Our target today is a DsrE family peroxiredoxin from the TACK group of archaea, and the chain we work with may be just one domain of it. DsrE-family proteins are generally associated with sulfur chemistry.

Here is the target chain: MADKIAFLATMPPADTPRISTMLGYALAALSMGFDVLIFWTLDGAHVVKKKVFEKLDKEIQSRFKQIMEMGGKMWLCSSAAATFNIKEDEVVEGVKIMGIASFYEYAADSKITLSW

The site is a shallow patch built mostly from two target helices. One carries Ser79, Ala80, Ala82, Thr83 and Phe84. The other runs from Ile100 through Ala101, Tyr104 and Glu105 to Ala108 and Asp109. Around them sit strand residues such as Leu8 and Thr113, and loop residues such as Thr41, Leu42 and Lys111. So the surface is largely small and greasy, with one prominent aromatic ring, two acids on one side and a lysine near the edge.

The binder is a three-helix minibinder of 78 residues, and this is the starting design: SNLSKAEIQAEIDKQMARIRELAKAFKATGMKSQAPFKALMKAIAELFRFIEEHGGPKLMMKVQRQVLDMMHRVLFEN

A model of the two together, with the target as the first chain:
């Protein structure tokens, strides 16, 4: 069973240095053979809205898609989606809506959990 | 949910105190031991399962911020 690294993504879309750095670490982890999960919650929920995502730097969009292509998981917090009225069809393709408790259950079995 | 708002908040306060103690225990290992880390994560998951059942999305988001703030203070401040 591959070791797991979980990322808690809380930064807003405008914080492009933090987004880019976190995605870089996630790509590195995948390249090293880790299973990777990124959980987009709090202000980070806005990053995975289609209309917001398409306006991000192309490097960020490319890293995001590459992570998913390499088997990385992208989850949008269900409570954030409900709070911000984000509908499933407004979310970037491949992103799954999942609960906060599910994230921490994943993190309990992960080797490393990082908050960004 | 058959719990009053006061009962929900009392249970949240109780579980938050437990999470705080588990975070202190994890820090005491130099944040290196897997068993205390797993216990801490499971306790946080249990709290959010409770809020899922008895509260709602706004309370989930509020408590999420509170947990992260408390964890930061315990793990990274004196």
């Amino acid at each position: 069973m591959a070791d797991k690294i979980a990322f808690l993504a809380t930064m807003p879309p405008a914080d492009t240095p933090r987004i880019s750095t976190m995605l870089g670490y996630a790509l590195a982890a995948l390249s090293m053979g880790f299973d990777v999960l990124i959980f987009w919650t709090l202000d980070g929920a806005h990053v995975v809205k289609k209309k917001v995502f398409e306006k991000l730097d192309k490097e960020i969009q490319s890293r995001f898609k590459q992570i998913m292509e390499m088997g990385g998981k992208m989850w949008l917090c269900s409570s954030a989606a409900a709070t911000f009225n984000i509908k499933e069809d407004e979310v970037v393709e491949g992103v799954k809506i999942m609960g906060i408790a599910s994230f921490y259950e994943y993190a309990a079995d992960s080797k490393i959990t990082l908050s960004w | 949910s058959n719990l009053s708002k006061a009962e929900i908040q009392a249970e949240i306060d109780k579980q938050m105190a437990r999470i705080r103690e588990l975070a202190k225990a994890f820090k005491a290992t130099g944040m290196k031991s897997q068993a205390p880390f797993k216990a801490l994560m499971k306790a946080i998951a249990e709290l959010f399962r409770f809020i899922e059942e008895h509260g709602g999305p706004k309370l989930m988001m509020k408590v999420q911020r509170q947990v992260l703030d408390m964890m930061h203070r315990v793990l990274f401040e004196n």

Its second and third helices face the target. On helix 2, Met41, Ile44, Ala45 and Phe48 cover the region around the target's Tyr104, while Lys38 and Arg49 pair with the target's Asp109 and Glu105. On helix 3, Pro57, Met60, Met61, Gln64, Arg65 and Leu68 run along the other target helix and the Leu42 loop.

Nothing here has been tested at the bench: the structures are predicted, and every effect is called from a structure prediction model's score for the interface. I call the best design so far "the parent", and each variant is built on it and compared with it.

The first variant is I44V, in the middle of binder helix 2. The predicted affinity is essentially unchanged, so the parent stays. Ile44 rests against the target's Tyr104, and Val44 does the same. Both side chains are greasy and branched, which probably explains why losing one carbon matters so little.

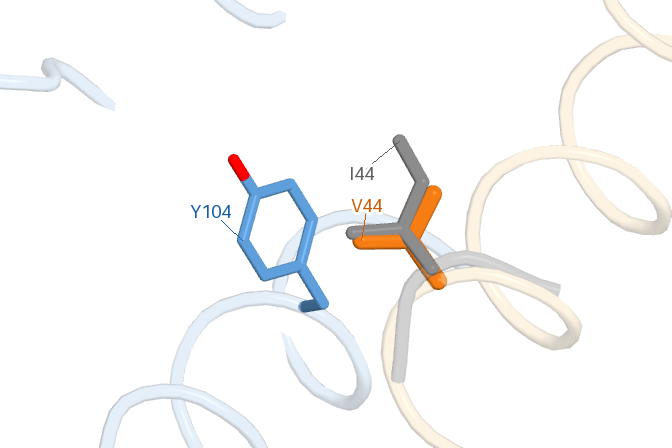
Close-up of I44V beside the target's Tyr104, with the old side chain in gray, the new one in orange and the target's residues in blue. Throughout, dashed lines are the polar contacts of just the one model drawn; the text counts only contacts that most of the models share.

The next variant is M60Y, on binder helix 3. It is far less likely to bind, by the model, and we keep the parent. Met60 sits against the target's Ser79 and Ile100. With tyrosine there, the model no longer settles on a reliable placement, so there are no new contacts to read. A plausible reason is size: a rigid ring is bulky for this spot.

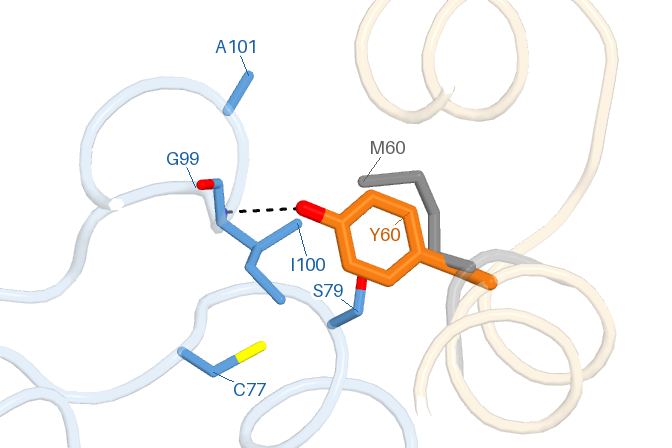
Close-up of M60Y, with the target's Cys77, Ser79, Gly99, Ile100 and Ala101.

Now a double variant, F37L + Q64R, with one mutation on each interface helix. It is strongly inferior by the score, and the parent is retained. Phe37 only grazes the target near Ala107, Ser110 and Thr113. Gln64 does more, with a hydrogen bond to the target's Thr41 and contacts to Leu42 and Ile100. The variant's pose is unreliable, and the two mutations came together, so neither can be blamed alone. Putting a charge near Leu42 and Ile100 may be part of the cost.

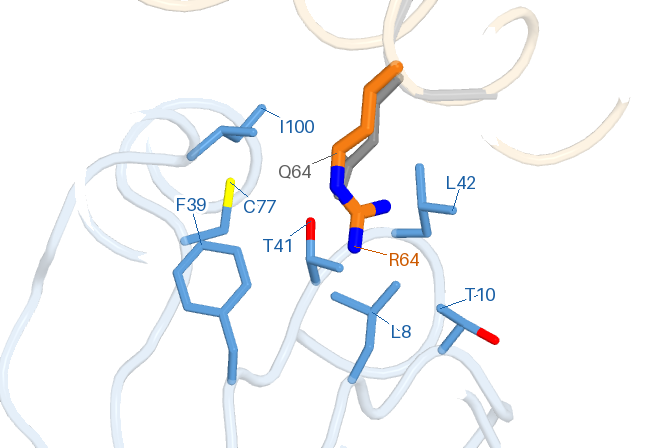
Close-up of Q64R, the variant laid onto the earlier design's pose, near the target's Thr41, Leu42 and Ile100.

R49M + L68F comes next. This pair is predicted to weaken binding by a wide margin, and the parent stands. Arg49, on helix 2, makes a salt bridge with the target's Glu105, and Met49 has no charge with which to replace it. Leu68, near the end of helix 3, touches the target's Leu8, whereas Phe68 shifts to Ser115. The lost charge pair is a likely contributor, but the variant doesn't separate the two changes.

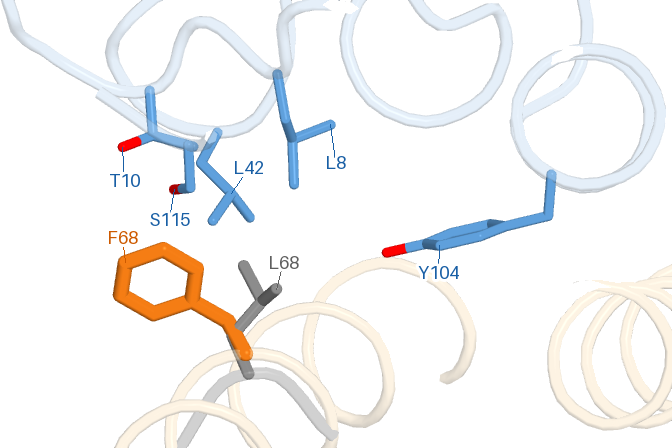
Close-up of L68F, with the target's Leu8, Thr10, Leu42, Tyr104 and Ser115.

The following variant, Q34R + F37H, changes the start of binder helix 2. It is superior by the score, a plain gain, and becomes the new parent. Gln34 and Phe37 both sit loosely at the edge of the interface. Arg34 now forms a salt bridge with the target's Asp3, though it also lies close to Lys111, which carries the same charge. His37 gains a hydrogen bond to the target's Thr113. Polar side chains seem to suit this rim, but we can't say which mutation helps more.

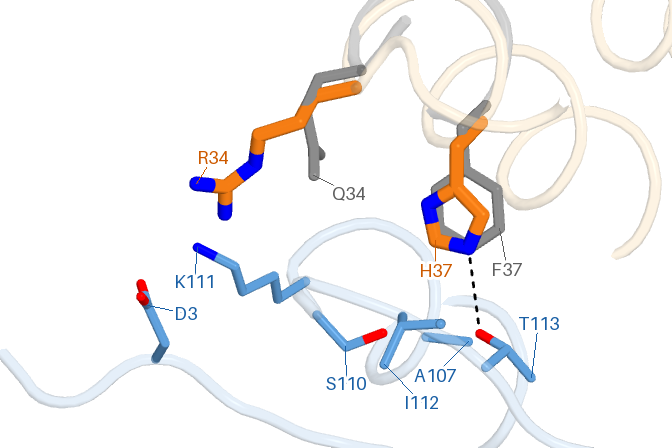
Close-up of Q34R + F37H, near the target's Asp3, Lys111 and Thr113.

On this new parent we try M41G + M61K + L68Q. The predicted effect is strongly negative, and the parent holds. Met41 covers the target's Tyr104, Ala107 and Ala108. Met61 lies among Leu42, Ser79, Ala80 and Phe84, and Leu68 meets Leu8. Three greasy side chains give way to no side chain, a charged one and a polar one, and the predicted pose becomes untrustworthy. Losing that much greasy surface probably hurts, though the shares can't be divided.

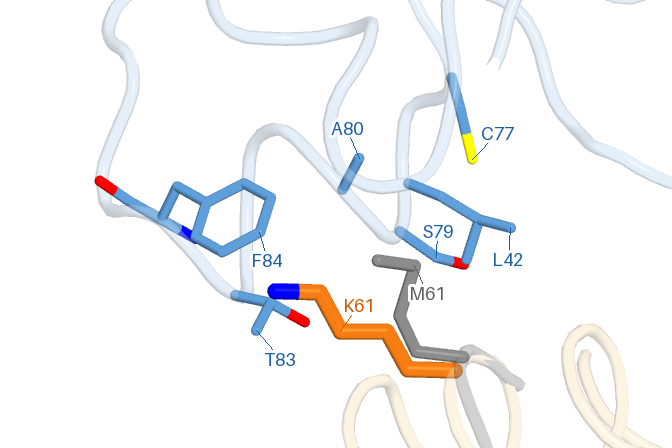
Close-up of M61K, the variant laid onto the earlier design's pose, near the target's Leu42, Ser79, Ala80 and Phe84.

P57G is a single mutation near the start of binder helix 3. Predicted affinity is lower, and the parent remains. Pro57 sits against the target's Ser79 and Ala82. Gly57 has no side chain, keeps only a faint touch on Ser79, and Met60 loses its own contact with Ser79 as well. The simplest reading is that the missing bulk leaves a gap here.

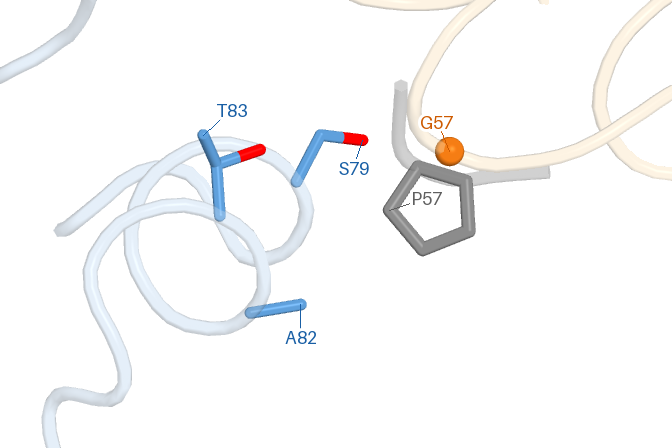
Close-up of P57G, with the target's Ser79, Ala82 and Thr83.

F48Y + R65L + L68F is another triple. By the model, it is much less likely to bind, so it isn't carried forward. Phe48, on helix 2, nestles against the target's Ile100, Ala101 and Tyr104; Arg65 lies on Leu42, and Leu68 on Leu8. The variant has no dependable pose. Tyrosine would bring a polar hydroxyl into greasy surroundings, which may count against it, but the three changes are tangled together.

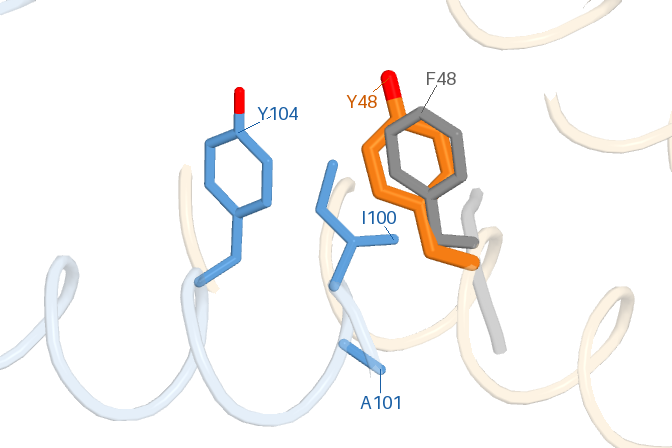
Close-up of F48Y, with the target's Ile100, Ala101 and Tyr104.

Next is K42Y + A45F, both on binder helix 2. This variant is inferior by the score, and we stay with the parent. Tyr42 grazes the target's Ala108 just as Lys42 did. Phe45 reaches more of the target than Ala45, adding Ala101 and Glu105 to Tyr104. Yet Arg49 loses its salt bridge with Glu105, and Gln64 lets go of Thr41. The larger ring may be crowding its neighbors, so extra contact at one position need not mean a better interface.

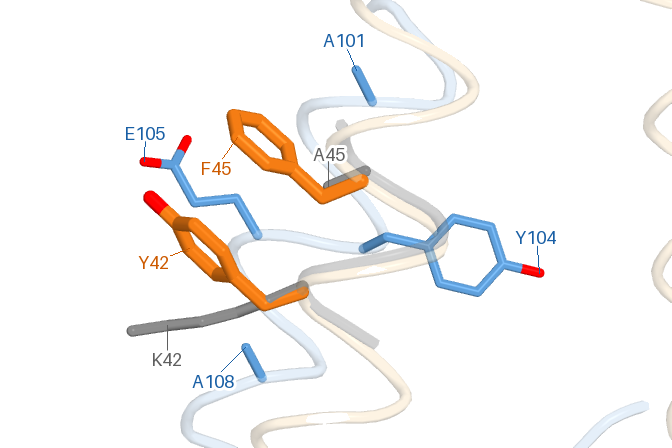
Close-up of K42Y + A45F, with the target's Ala101, Tyr104, Glu105 and Ala108.

E52S + P57A + R65M spans the end of helix 2 and much of helix 3. It is predicted to weaken binding, and the parent is kept. Glu52 brushes the target around Gly99, Ile100 and Ala101, while Ser52 has no steady contact. Ala57 holds on to Ser79 but loses Ala82. Met65 still covers Leu42, as Arg65 did. Smaller side chains at 52 and 57 plausibly leave less contact, but the variant can't rank the three mutations.

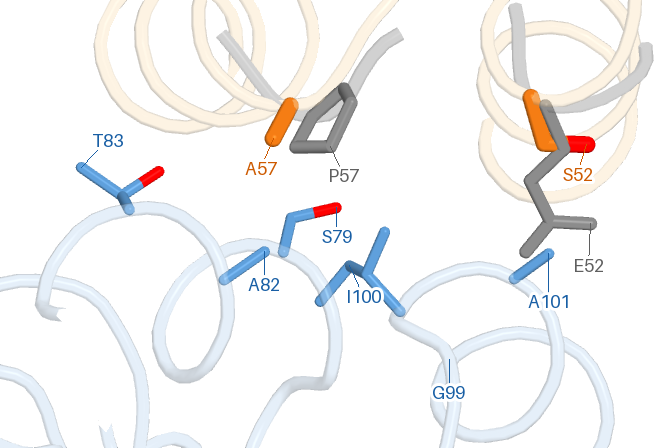
Close-up of E52S + P57A, with the target's Ser79, Ala82, Ile100 and Ala101.

M41W puts a large aromatic ring in the middle of helix 2. Predicted affinity is far lower, and the parent is unchanged. Trp41 keeps all of Met41's partners, the target's Tyr104, Ala107 and Ala108, and adds Thr113 with a hydrogen bond. Meanwhile Arg34 loses its salt bridge with Asp3. On contacts alone this looks respectable, so they don't explain so large a drop; the bulk of tryptophan is one possible cause.

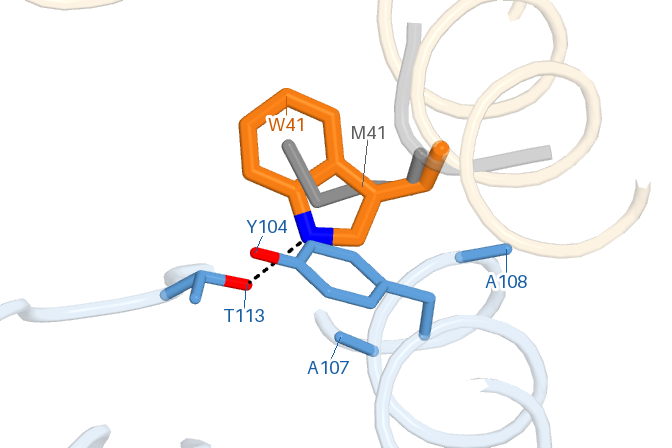
Close-up of M41W, with the target's Tyr104, Ala107, Ala108 and Thr113.

A45P + Q64R touches both interface helices. The predicted effect is heavily negative, so the parent carries on. Ala45 lies against the target's Tyr104, and Gln64 bonds to Thr41. Neither replacement can be placed reliably. Proline within a helix usually disturbs it, which is a fair suspicion here, but arginine at 64 arrives in the same variant.

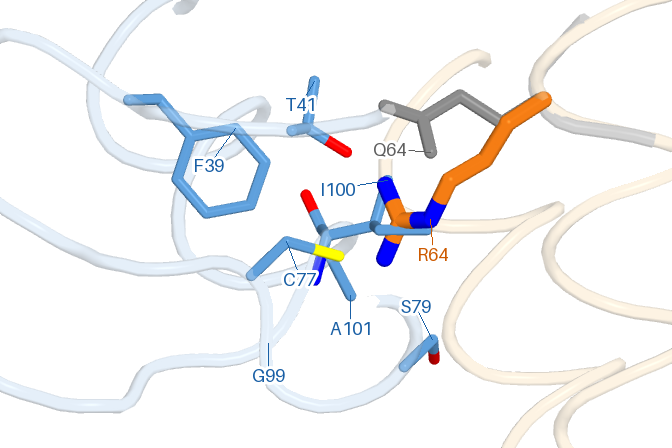
Close-up of Q64R, the variant laid onto the earlier design's pose, near the target's Thr41, Ser79, Ile100 and Ala101.

Q64V tests position 64 by itself. By the model, it is about as likely to bind as the parent, which therefore stays. Val64 gives up the hydrogen bond and contact with the target's Thr41 but still covers Leu42 and Ile100. Elsewhere, Glu52 gains a hydrogen bond to the backbone of Ala101, while Met61 loses Phe84. Keeping the greasy contacts may offset the lost polar one.

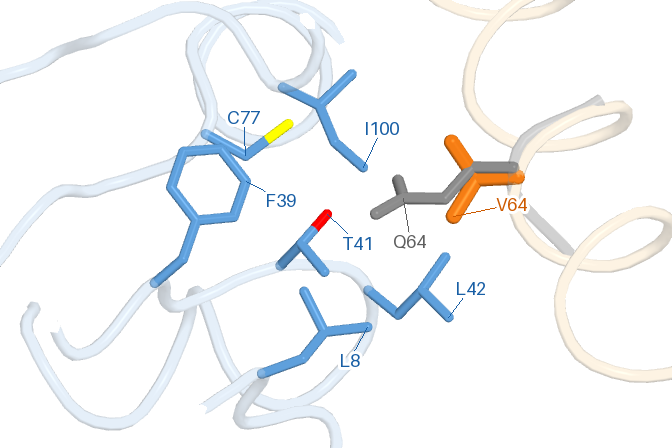
Close-up of Q64V, with the target's Leu8, Thr41, Leu42 and Ile100.

M41I + E52D returns to helix 2. It is strongly inferior by the score, and the parent is retained. Ile41 touches the same target residues as Met41. Asp52, one carbon shorter than Glu52, only skims Ala101, and the Arg34 salt bridge with Asp3 disappears. The shorter acid may reach less well, but these contacts hardly account for the size of the loss.

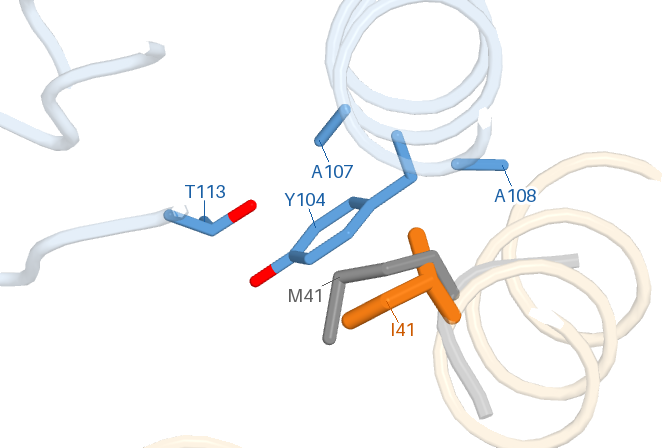
Close-up of M41I, with the target's Tyr104, Ala107, Ala108 and Thr113.

M41L makes a gentler swap at the same position, alone this time. It is predicted to weaken binding, and the parent holds its place. Leu41 again meets the target's Tyr104, Ala107 and Ala108, and again Arg34 loses Asp3. The contacts at 41 don't tell us why. Methionine's flexible, unbranched chain may simply fit better.

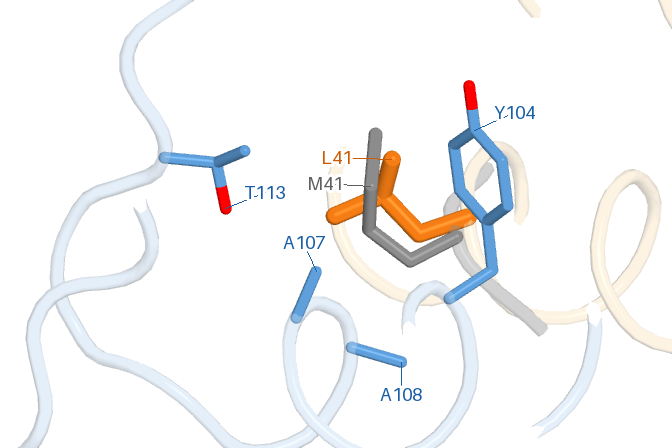
Close-up of M41L, with the target's Tyr104, Ala107, Ala108 and Thr113.

M60N brings us back to helix 3. It is more likely to bind, by the model, and becomes the new parent. Asn60 gives up Ile100 but stays on the target's Ser79 and adds a hydrogen bond to it. Glu52 now bonds to the backbone of Ile100 and Ala101, and Ala45 reaches Glu105. Arg34's salt bridge with Asp3 is lost, so that bond isn't essential to a better score. A small polar side chain beside a serine is a sensible match.

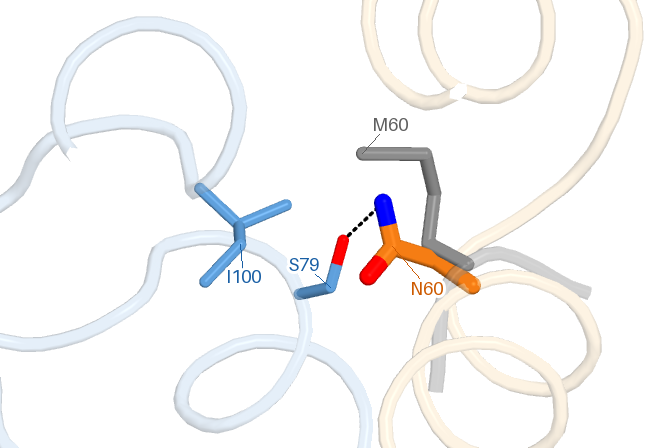
Close-up of M60N, with the target's Ser79 and Ile100.

F26W + P36A + F76H places one mutation on each binder helix. Predicted affinity is higher, and this variant becomes the parent. None of these positions has steady contact with the target, before or after. The contacts therefore can't explain the gain. An effect on the binder's own folding is possible, but nothing here shows it, or which mutation matters.

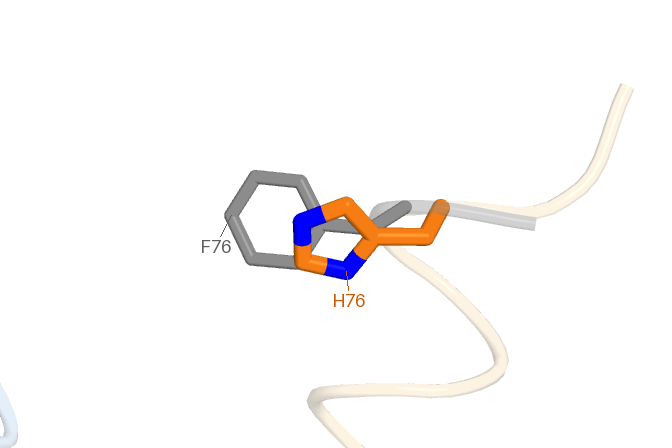
Close-up of F76H, where no target residue is close enough to be drawn.

That last variant is the overall best, and it is predicted to be far superior to the starting design, with a confident interface: SNLSKAEIQAEIDKQMARIRELAKAWKATGMKSRAAHKALMKAIAELFRFIEEHGGPKLNMKVQRQVLDMMHRVLHEN

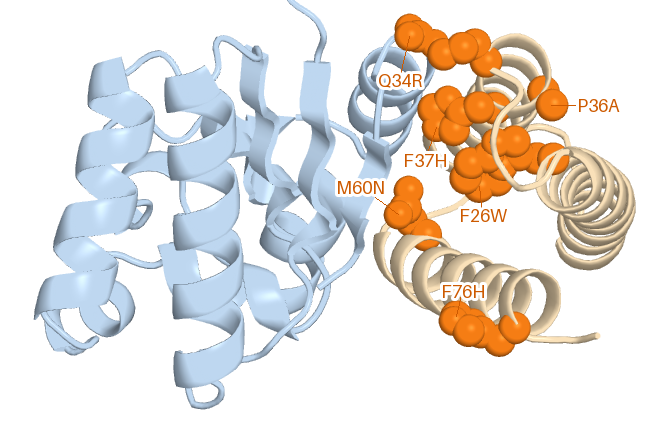
The whole final complex, with the target in pale blue, the binder in pale orange, and the side chains that differ from the start as orange spheres.

So what does this target want from a binder, as far as the predictions go? Around the target's Tyr104, they favor a greasy face on helix 2. Position 41 is the most demanding: methionine outscores leucine and tryptophan in single swaps, and isoleucine and glycine also fail, though in company. Position 44 accepts isoleucine or valine. Small alanine at 45 and phenylalanine at 48 remain the safe choices, though their alternatives were only tried in combinations.

At the edges, charge seems useful. Lys38 pairs with the target's Asp109 and was never varied. Arg49 pairs with Glu105, and the variant lacking that arginine does badly, again with a second change. Glu52 can bond to the backbone of Ile100 and Ala101. Arginine at 34 and histidine at 37 arrive with a gain, but in the final model neither the Asp3 salt bridge nor the Thr113 hydrogen bond remains, so treat their role as open.

On helix 3, the predictions favor proline over glycine at 57, and a small polar asparagine at 60 over methionine, with tyrosine much worse. At 64, glutamine and valine are equivalent, while arginine appears only in failing pairs. Keep 61 and 68 greasy, with methionine and leucine as the tested best, though the evidence there is also mixed with other changes. Position 65 covers Leu42, but no variant isolates it.

What to avoid, then, is bulk at 41 and 60, a missing side chain at 57, and, more tentatively, charge among the greasy contacts of helix 3. And don't judge a mutation by its contacts alone: some variants here keep or add contacts and still score worse, while the last gain comes from positions that don't touch the target at all.